Researcher: What is the target, and where does the binder sit?

Modeller: It is a Staphylococcus transcriptional regulator of the SarA/Rot family, possibly a single domain. The binder, an antibody Fv, is modelled against a patch of helices, strands and loops.

Researcher: These are the sequences, numbered sequentially along each chain.

Target: VKKFFRDTKKKFNLNYEEIYILNHILRSESNEISSKEIAKCSEFKPYYLTKALQKLEELELVSKKRSLEDERTVIVIVTDSQKANIHKLISELEEYIKN

Starting Fv: VH: EVQLVESGGGLVQPGGSLRLSCAASGFTFSKFYMNWVRQAPGKGLEWVGEIRPKSRNYTTHYAESVKGRFTISRDDSKNSLYLQMNSLKTEDTAVYYCAREAFTTTTGTYYYNEVDPWGQGTTVTVSS VL: DIVMTQTPLSLSVTPGQPASISCKSSQSLLLDDGYTFLNWVLQKPGQSPQRLIYEVSNRVSGVPDRFSGSGSGTDFTLKISRVEAEDVGVYYCMQDAKFWTFGQGTKLEIK

Predicted structure:
Amino acid sequence: VKKFFRDTKKKFNLNYEEIYILNHILRSESNEISSKEIAKCSEFKPYYLTKALQKLEELELVSKKRSLEDERTVIVIVTDSQKANIHKLISELEEYIKN
Amino acid sequence: EVQLVESGGGLVQPGGSLRLSCAASGFTFSKFYMNWVRQAPGKGLEWVGEIRPKSRNYTTHYAESVKGRFTISRDDSKNSLYLQMNSLKTEDTAVYYCAREAFTTTTGTYYYNEVDPWGQGTTVTVSS
Amino acid sequence: DIVMTQTPLSLSVTPGQPASISCKSSQSLLLDDGYTFLNWVLQKPGQSPQRLIYEVSNRVSGVPDRFSGSGSGTDFTLKISRVEAEDVGVYYCMQDAKFWTFGQGTKLEIK
């Protein structure tokens, strides 16, 4: 388990929290996903969720905007192209774990 | 009823060591982040450090003032939290409280709407 | 680290009169989930600290409605509409977004 996380971080430069968020995005039918909803579904303290989203935005895998309904809440936005890139990345991760 | 009871305080010379304990009851201890907080005589509250649940590998974090000298641990089978204090300084003189973090991994949310569980504190005096 | 700064550090109030305490954080306490991690804690004489207010304005169960919190981002206020003798003690603002940080405390006394 420790070797797995170290190898995953080394090869993909992603932590568990980032991978969790990417999988949540892939399971969603929407291209706009509420950070509040991600927080409720996860077991992460909000600080780590926020840091993970910041990294995913820096990697250009997602974008963020403030909710029109609740300006305190961040909405995660993915384009169809970004969603395809996320799918490819997760698929590569799954193949790496298998082998 | 939720209870936290600290023990192990006492008088110790500078450079010495002391181990504090916190006995927890009335809640699912293993699902909560736990914290140590201290209060020097006549001073305000100062966070000492945290320890995460097993689901987060029991990872610890410390205030800069104690990093490298203090170690937080827990024993979920005994519902107990510990603070090992080494290389003690006169500045470490304080009442030490254990406190439950509002965040629980049971629901992945913060739970503030009950009596906030702080212990009664245990006094550590570091003096020559 | 997030620094919390309280004013005033001491407050003497005539019973029945209002009181107001200000708190500023060095960083926004609003995280991406929409939660603002600002709390108010009271330590009555000879007692352990107790949380009064969470997420800026929500009272913990059992806290009287004369206590109210407000603010956003980095600027926050605790108000007591009518101070009573039982309200004496030291009030701390506290953030629990990134570890815990306390303000310096505001000692409330009855004059």
């Amino acid at each position: 388990v420790k070797k797995f996380f170290r190898d995953t971080k080394k090869k993909f430069n992603l932590n568990y929290e980032e991978i969790y968020i990417l999988n949540h995005i892939l399971r969603s039918e929407s291209n706009e996903i509420s950070s509040k909803e991600i927080a409720k579904c996860s077991e992460f303290k909000p600080y780590y969720l926020t840091k993970a989203l910041q990294k995913l935005e820096e990697l250009e895998l997602v974008s963020k905007k403030r909710s029109l309904e609740d300006e305190r809440t961040v909405i995660v936005i993915v384009t169809d192209s970004q969603k395809a890139n996320i799918h490819k990345l997760i698929s590569e991760l799954e193949e790496y774990i298998k082998n | 009823e939720v209870q936290l009871v600290e023990s192990g305080g006492g008088l110790v010379q500078p450079g010495g060591s002391l181990r504090l304990s916190c006995a927890a009851s009335g809640f699912t201890f293993s699902k909560f982040y736990m914290n140590w907080v201290r209060q020097a005589p006549g001073k305000g509250l100062e966070w000492v450090g945290e320890i995460r649940p097993k689901s987060r590998n029991y990872t610890t974090h410390y205030a800069e003032s104690v990093k490298g000298r203090f170690t937080i641990s827990r024993d979920d089978s005994k519902n107990s939290l510990y603070l090992q204090m080494n290389s003690l300084k006169t500045e470490d003189t304080a009442v030490y409280y254990c406190a439950r973090e509002a965040f629980t991994t049971t629901t992945g949310t913060y739970y503030y709407n009950e009596v906030d569980p702080w212990g009664q504190g245990t006094t550590v005096t570091v003096s020559s | 680290d997030i620094v919390m700064t309280q004013t005033p550090l001491s407050l003497s109030v005539t019973p029945g009169q209002p009181a107001s305490i200000s708190c500023k954080s060095s960083q926004s306490l609003l995280l991406d989930d929409g939660y603002t991690f600002l709390n108010w804690v009271l330590q009555k004489p000879g007692q352990s600290p107790q949380r009064l207010i969470y997420e800026v304005s929500n009272r913990v169960s059992g806290v009287p409605d004369r206590f109210s919190g407000s603010g956003s981002g980095t600027d926050f206020t605790l108000k007591i509409s009518r101070v009573e003798a039982e309200d004496v003690g030291v009030y701390y603002c506290m953030q629990d977004a990134k570890f815990w940080t306390f303000g310096q405390g505001t000692k409330l006394e009855i004059k």

How is each mutant judged?

Modeller: Every effect comes from a computed assessment of a predicted interface, so neither structures nor outcomes are measured. Each mutant is compared with the template, the best design so far.

Researcher: Heavy-chain Thr105 grazes target Glu43. Could T105F boost binding?

Modeller: No, predicted binding falls. The mutant has no reliable pose, so contacts cannot explain why.

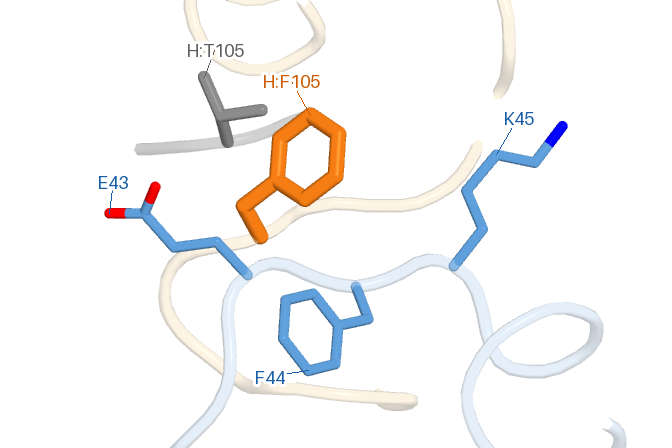
Heavy-chain T105F overlaid on the template's pose near target Glu43, Phe44 and Lys45, with the old side chain gray, the new orange and target residues blue. Throughout, dashed lines are the polar contacts of just the one model drawn; the discussion ignores those that don't recur across predictions.

Researcher: Heavy-chain Phe103 lies against target Glu43 through Pro46, and light-chain Gly34 brushes target Arg72 and Thr73. Does F103M with G34S retain, exceed or fall short of the template's binding?

Modeller: It falls far short in the prediction, with no dependable placement. Losing the ring or glycine's flexibility could be responsible.

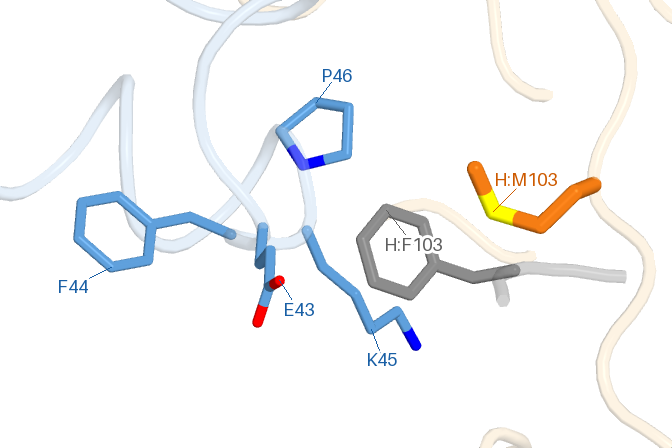
Heavy-chain F103M overlaid on the template's pose, with target Glu43 through Pro46.

Researcher: Heavy-chain Glu101 forms a salt bridge with target Lys45. Is E101H a help, a hindrance or neither?

Modeller: A large predicted hindrance. No clear pose emerges, probably because a mostly neutral histidine cannot replace the acid opposite that lysine.

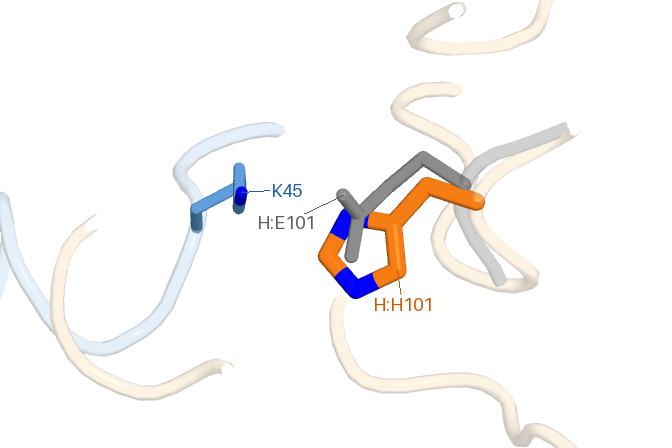
Heavy-chain E101H overlaid on the template's pose, with target Lys45.

Researcher: Heavy-chain Tyr33 rests on target Lys45, and light-chain Gly34 skims target Arg72 and Thr73. Is binding diminished by Y33T with G34H?

Modeller: Yes, modelled binding is greatly diminished, and the pose is uncertain. Threonine may cover the lysine poorly, or histidine may crowd the target loop.

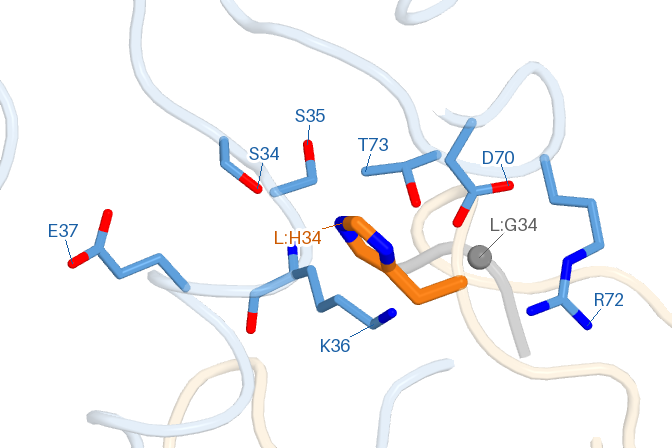
Light-chain G34H overlaid on the template's pose, near target Ser35, Lys36, Arg72 and Thr73.

Researcher: Heavy-chain Thr105 just reaches target Glu43, and light-chain Asp33 sits against target Pro46. Would T105F with D33V tighten or loosen the grip?

Modeller: Tighten it, by prediction, and both enter the template. Heavy-chain Phe105 meets target Ala39 and Lys40, while light-chain Val33 stays on the proline. Light-chain Asp32 and Gly34 gain backbone hydrogen bonds to target Ser35 and Arg72, respectively, though heavy-chain Arg52 and Phe103 lose some packing. Since T105F alone fares worse, valine appears to make the difference, perhaps by suiting the nonpolar proline ring.

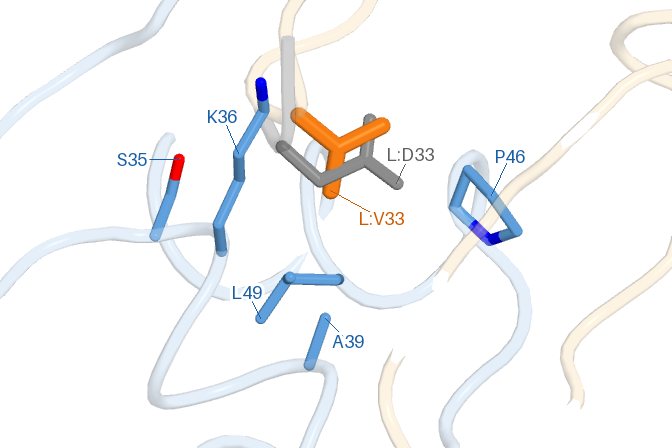
Light-chain D33V near target Ser35, Ala39, Pro46 and Leu49.

Researcher: Light-chain Val33 and Lys98 contact target Pro46 and Tyr47, respectively. Is V33D with K98E bad news for binding?

Modeller: Yes, very bad news in the prediction, with no settled pose. Returning a charge beside the proline plausibly hurts, but the second acid may contribute.

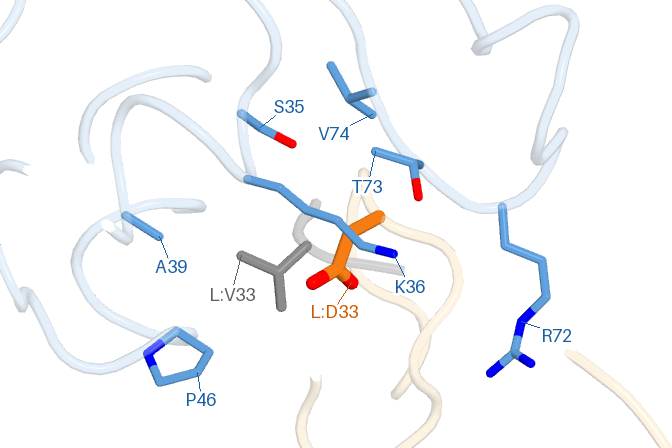
Light-chain V33D overlaid on the template's pose, near target Ser35, Pro46 and Arg72.

Researcher: Light-chain Leu30 leans on target Arg72. Light-chain Asp32 makes a salt bridge with target Lys64, backbone hydrogen bonds with target Ser35, Thr50 and Val74, and packing contacts that include target Leu53. Could L30W with D32L boost binding?

Modeller: No, expected binding drops sharply, and no pose is trustworthy. Leucine cannot keep the salt bridge, and tryptophan may be too bulky.

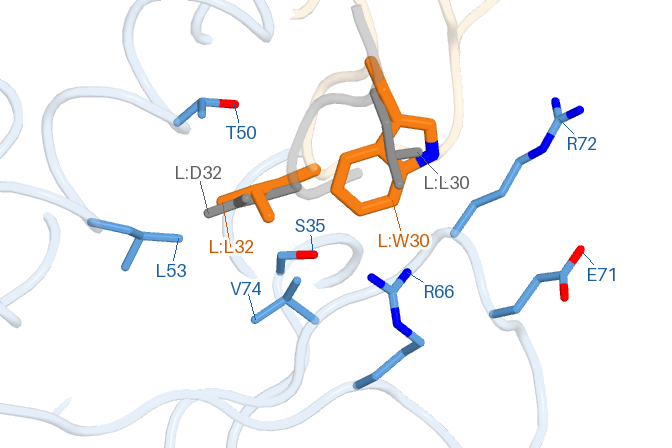
Light-chain D32L and L30W near target Thr50, Leu53, Arg66 and Arg72.

Researcher: Heavy-chain Phe105 touches target Ala39 and Lys40, while light-chain Asp32 pairs with target Lys64. Does F105T with D32L match, exceed or trail the template?

Modeller: It trails far behind in computed binding, without a clear pose. Lost charge pairing is again a suspect, alongside lost aromatic packing.

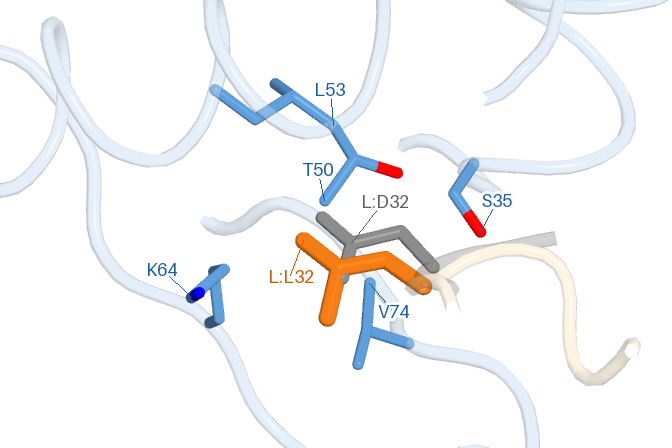
Light-chain D32L with target Ser35, Thr50, Leu53, Lys64 and Val74.

Researcher: Light-chain Asp32 holds that same bridge, and light-chain Gly34 has a backbone hydrogen bond with target Arg72. What is your verdict on D32Y with G34E?

Modeller: A major hindrance to predicted binding, leaving the placement unresolved. The pair removes the bridging acid and adds a side chain where the loop may have little room.

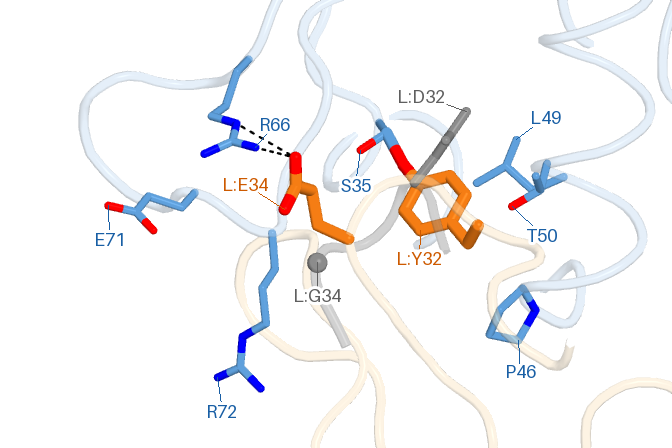
Light-chain D32Y and G34E near target Ser35, Thr50 and Arg72.

Researcher: Light-chain Asp96 has no consistent target contact. Is binding diminished in the D96E mutant?

Modeller: Yes, severely, according to the model. No firm pose emerges, and contacts don't explain the loss; the longer side chain might disturb the antibody's own loops.

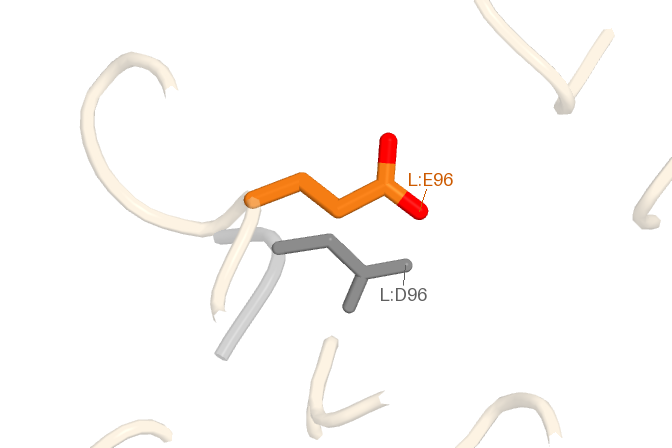
Light-chain D96E, with no target residue close enough to draw.

Researcher: Heavy-chain Arg52 now only grazes target Tyr48. Would R52Q tighten or loosen the grip?

Modeller: Tighten it, the prediction says, so R52Q joins the template. The glutamine makes no lasting target contact. However, heavy-chain Glu50 gains a salt bridge with target Lys45, and heavy-chain Tyr33 and Ser55 gain hydrogen bonds to target Glu43, while heavy-chain Tyr110 leaves target Pro46. Removing a bulky positive charge may let the lysine settle among the binder's acids.

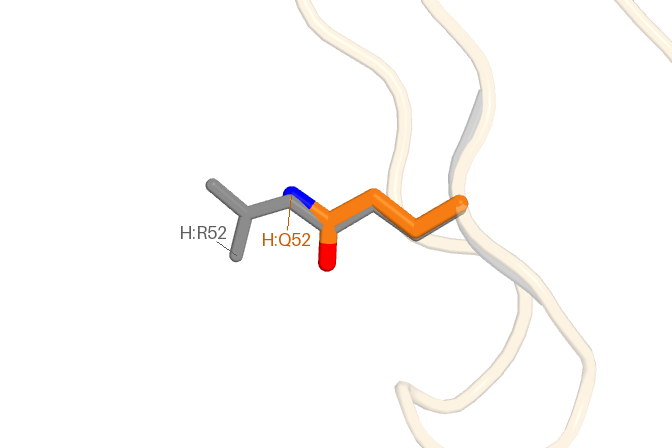
Heavy-chain R52Q, with the old binder overlaid on the new pose and no target residue close enough to draw.

Researcher: Heavy-chain Tyr33 contacts target Lys45 and the backbone of target Glu43, while light-chain Asp32 bridges to target Lys64. Is Y33A with D32W bad news?

Modeller: Yes, computed binding is far weaker, with no credible pose. Both parts of the interface presumably suffer, though their shares cannot be separated.

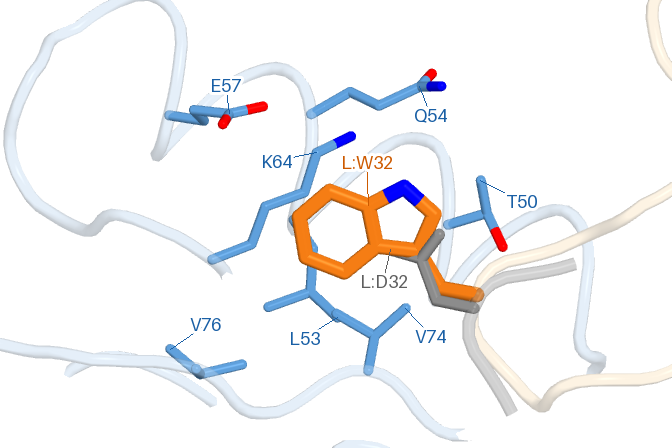
Light-chain D32W near target Thr50, Leu53, Lys64 and Val74.

Researcher: Heavy-chain Ser55 hydrogen-bonds to target Glu43. Could S55D boost binding?

Modeller: No, it is expected to reduce it. The aspartate sits close to that glutamate, so repulsion is the likely cause. Heavy-chain Tyr33 and Arg56 also lose contacts, although heavy-chain Tyr110 gains some.

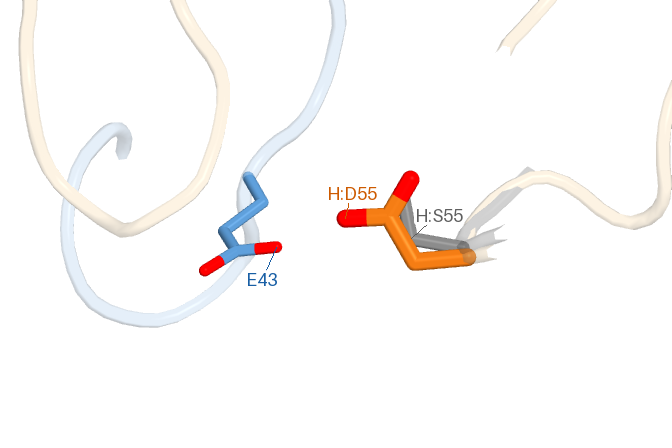
Heavy-chain S55D beside target Glu43, with the old binder overlaid on the new pose.

Researcher: Light-chain Asp32 pairs with target Lys64, and light-chain Val33 covers target Pro46. Does D32Y with V33Y retain, exceed or fall short of the template's binding?

Modeller: It is predicted to fall far short, with no definite pose. Adjacent large rings may crowd the site, besides costing the salt bridge.

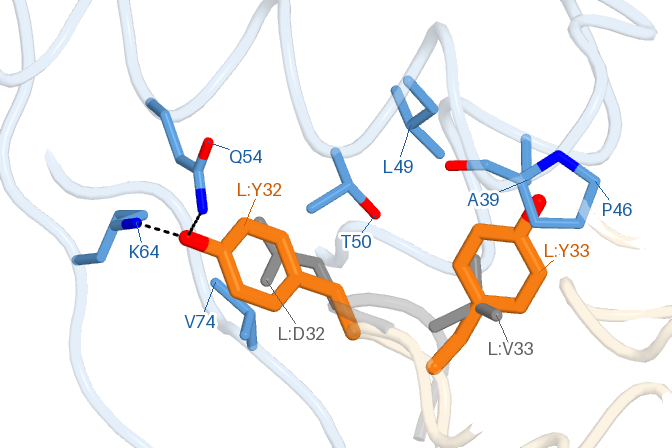
Light-chain D32Y and V33Y near target Pro46, Thr50, Lys64 and Val74.

Researcher: Heavy-chain Phe32 has no stable target contact, while heavy-chain Tyr33 touches target Lys45 and the backbone of target Glu43. Is F32Y with Y33D a help, a hindrance or neither?

Modeller: A predicted help, and both are carried forward. Heavy-chain Tyr32 stays out of steady contact, while heavy-chain Asp33 forms a salt bridge with target Lys45. Heavy-chain Glu50 loses its own bridge, heavy-chain Ser55 and Arg56 each lose a hydrogen bond, and that arginine now lies against the lysine. The new charge pair is a plausible reason for the gain, but neither mutation appears alone.

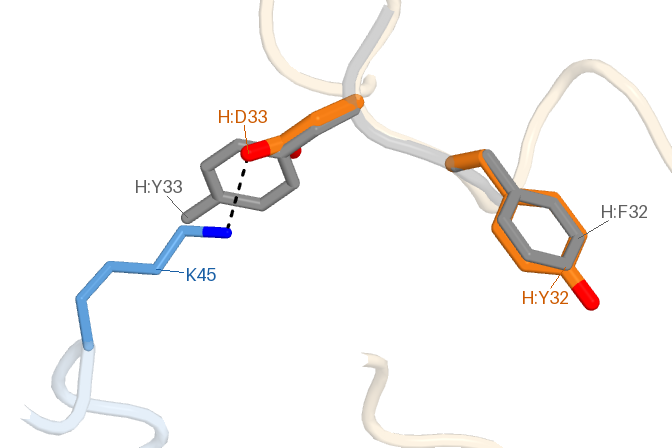
Heavy-chain Y33D and F32Y with target Lys45, the old binder overlaid on the new pose.

Researcher: Light-chain Asp32 still has its backbone bonds and its bridge to target Lys64. Is binding diminished by D32Y alone?

Modeller: Yes, greatly, in the model. Tyrosine keeps the backbone bonds and packing, and also reaches target Gln54, but offers the lysine only a hydrogen bond. That suggests the negative charge matters more than added surface, consistent with the leucine and tryptophan mutants.

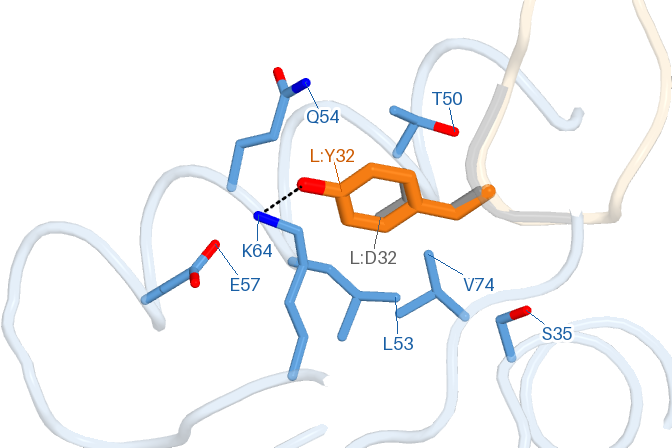
Light-chain D32Y near target Thr50, Gln54, Lys64 and Val74.

Researcher: Heavy-chain Arg56 hydrogen-bonds to the backbone of target Glu43 and lies against the like-charged target Lys45. Would R56F tighten or loosen the grip?

Modeller: Loosen it, as modelled. Phenylalanine keeps the lysine contact but cannot make the hydrogen bond, which apparently outweighs any relief from repulsion.

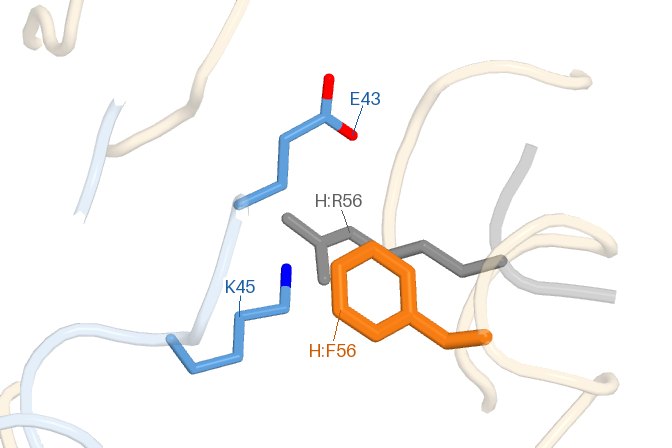
Heavy-chain R56F with target Glu43 and Lys45.

Researcher: Heavy-chain Thr107 makes no persistent target contact, and light-chain Gln27 hydrogen-bonds to target Tyr47. Is T107S with Q27W bad news?

Modeller: Yes, predicted binding is much weaker. The serine brushes target Lys40, and the tryptophan rests against target Tyr47 without the hydrogen bond. Losing that bond may be the cost, though neither mutation is isolated.

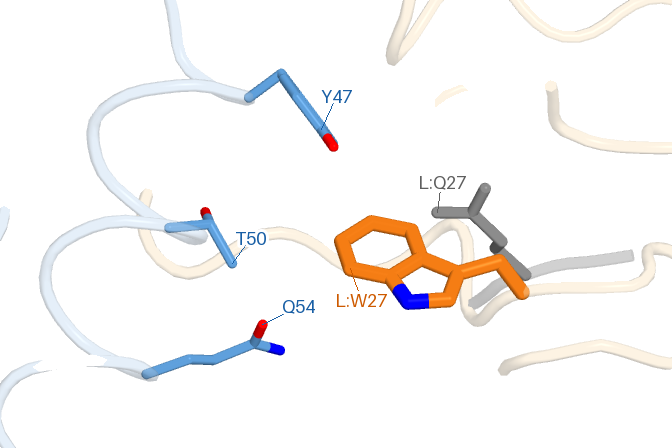
Light-chain Q27W with target Tyr47, Thr50 and Gln54.

Researcher: Which design is best overall?

Modeller: The one with heavy-chain F32Y, Y33D, R52Q and T105F, plus light-chain D33V. Its predicted binding is far better than the starting design's, and its modelled interface is moderately confident.

Final Fv: VH: EVQLVESGGGLVQPGGSLRLSCAASGFTFSKYDMNWVRQAPGKGLEWVGEIQPKSRNYTTHYAESVKGRFTISRDDSKNSLYLQMNSLKTEDTAVYYCAREAFTFTTGTYYYNEVDPWGQGTTVTVSS VL: DIVMTQTPLSLSVTPGQPASISCKSSQSLLLDVGYTFLNWVLQKPGQSPQRLIYEVSNRVSGVPDRFSGSGSGTDFTLKISRVEAEDVGVYYCMQDAKFWTFGQGTKLEIK

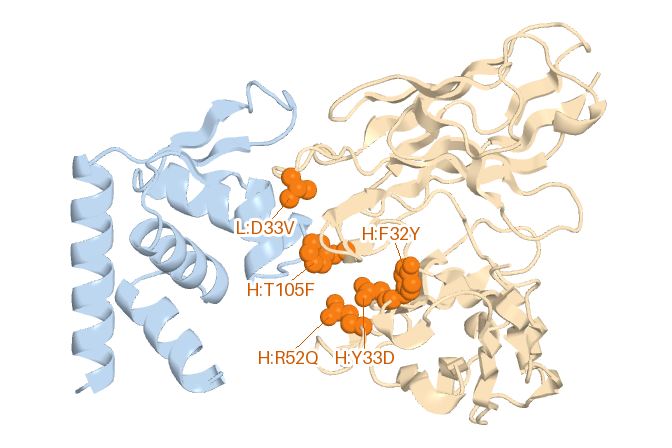
The final complex, with the target pale blue, the binder pale orange and side chains that differ from the start as orange spheres.

Researcher: What does this target want from a binder?

Modeller: The predictions favor acids facing its basic residues: heavy-chain Asp33 and Glu101 at target Lys45, and light-chain Asp32 at target Lys64. Single mutations support the latter two acids most directly. Light-chain Glu55 also pairs with target Arg72, though no mutant probes it.

Around these, they favor nonpolar packing, with light-chain Leu31, Val33 and Phe37 on target Pro46 and, when that valine is present, heavy-chain Phe105 on target Lys40. They also favor keeping the hydrogen bonds of heavy-chain Arg56 and, less certainly, light-chain Gln27 and Gly34, with glutamine preferred over arginine at heavy-chain position 52.

They disfavor trading a bridging acid for bulk, placing an acid beside target Glu43, crowding the light-chain loop around positions 32 to 34, and lengthening light-chain Asp96, even though it has no steady contact with the target.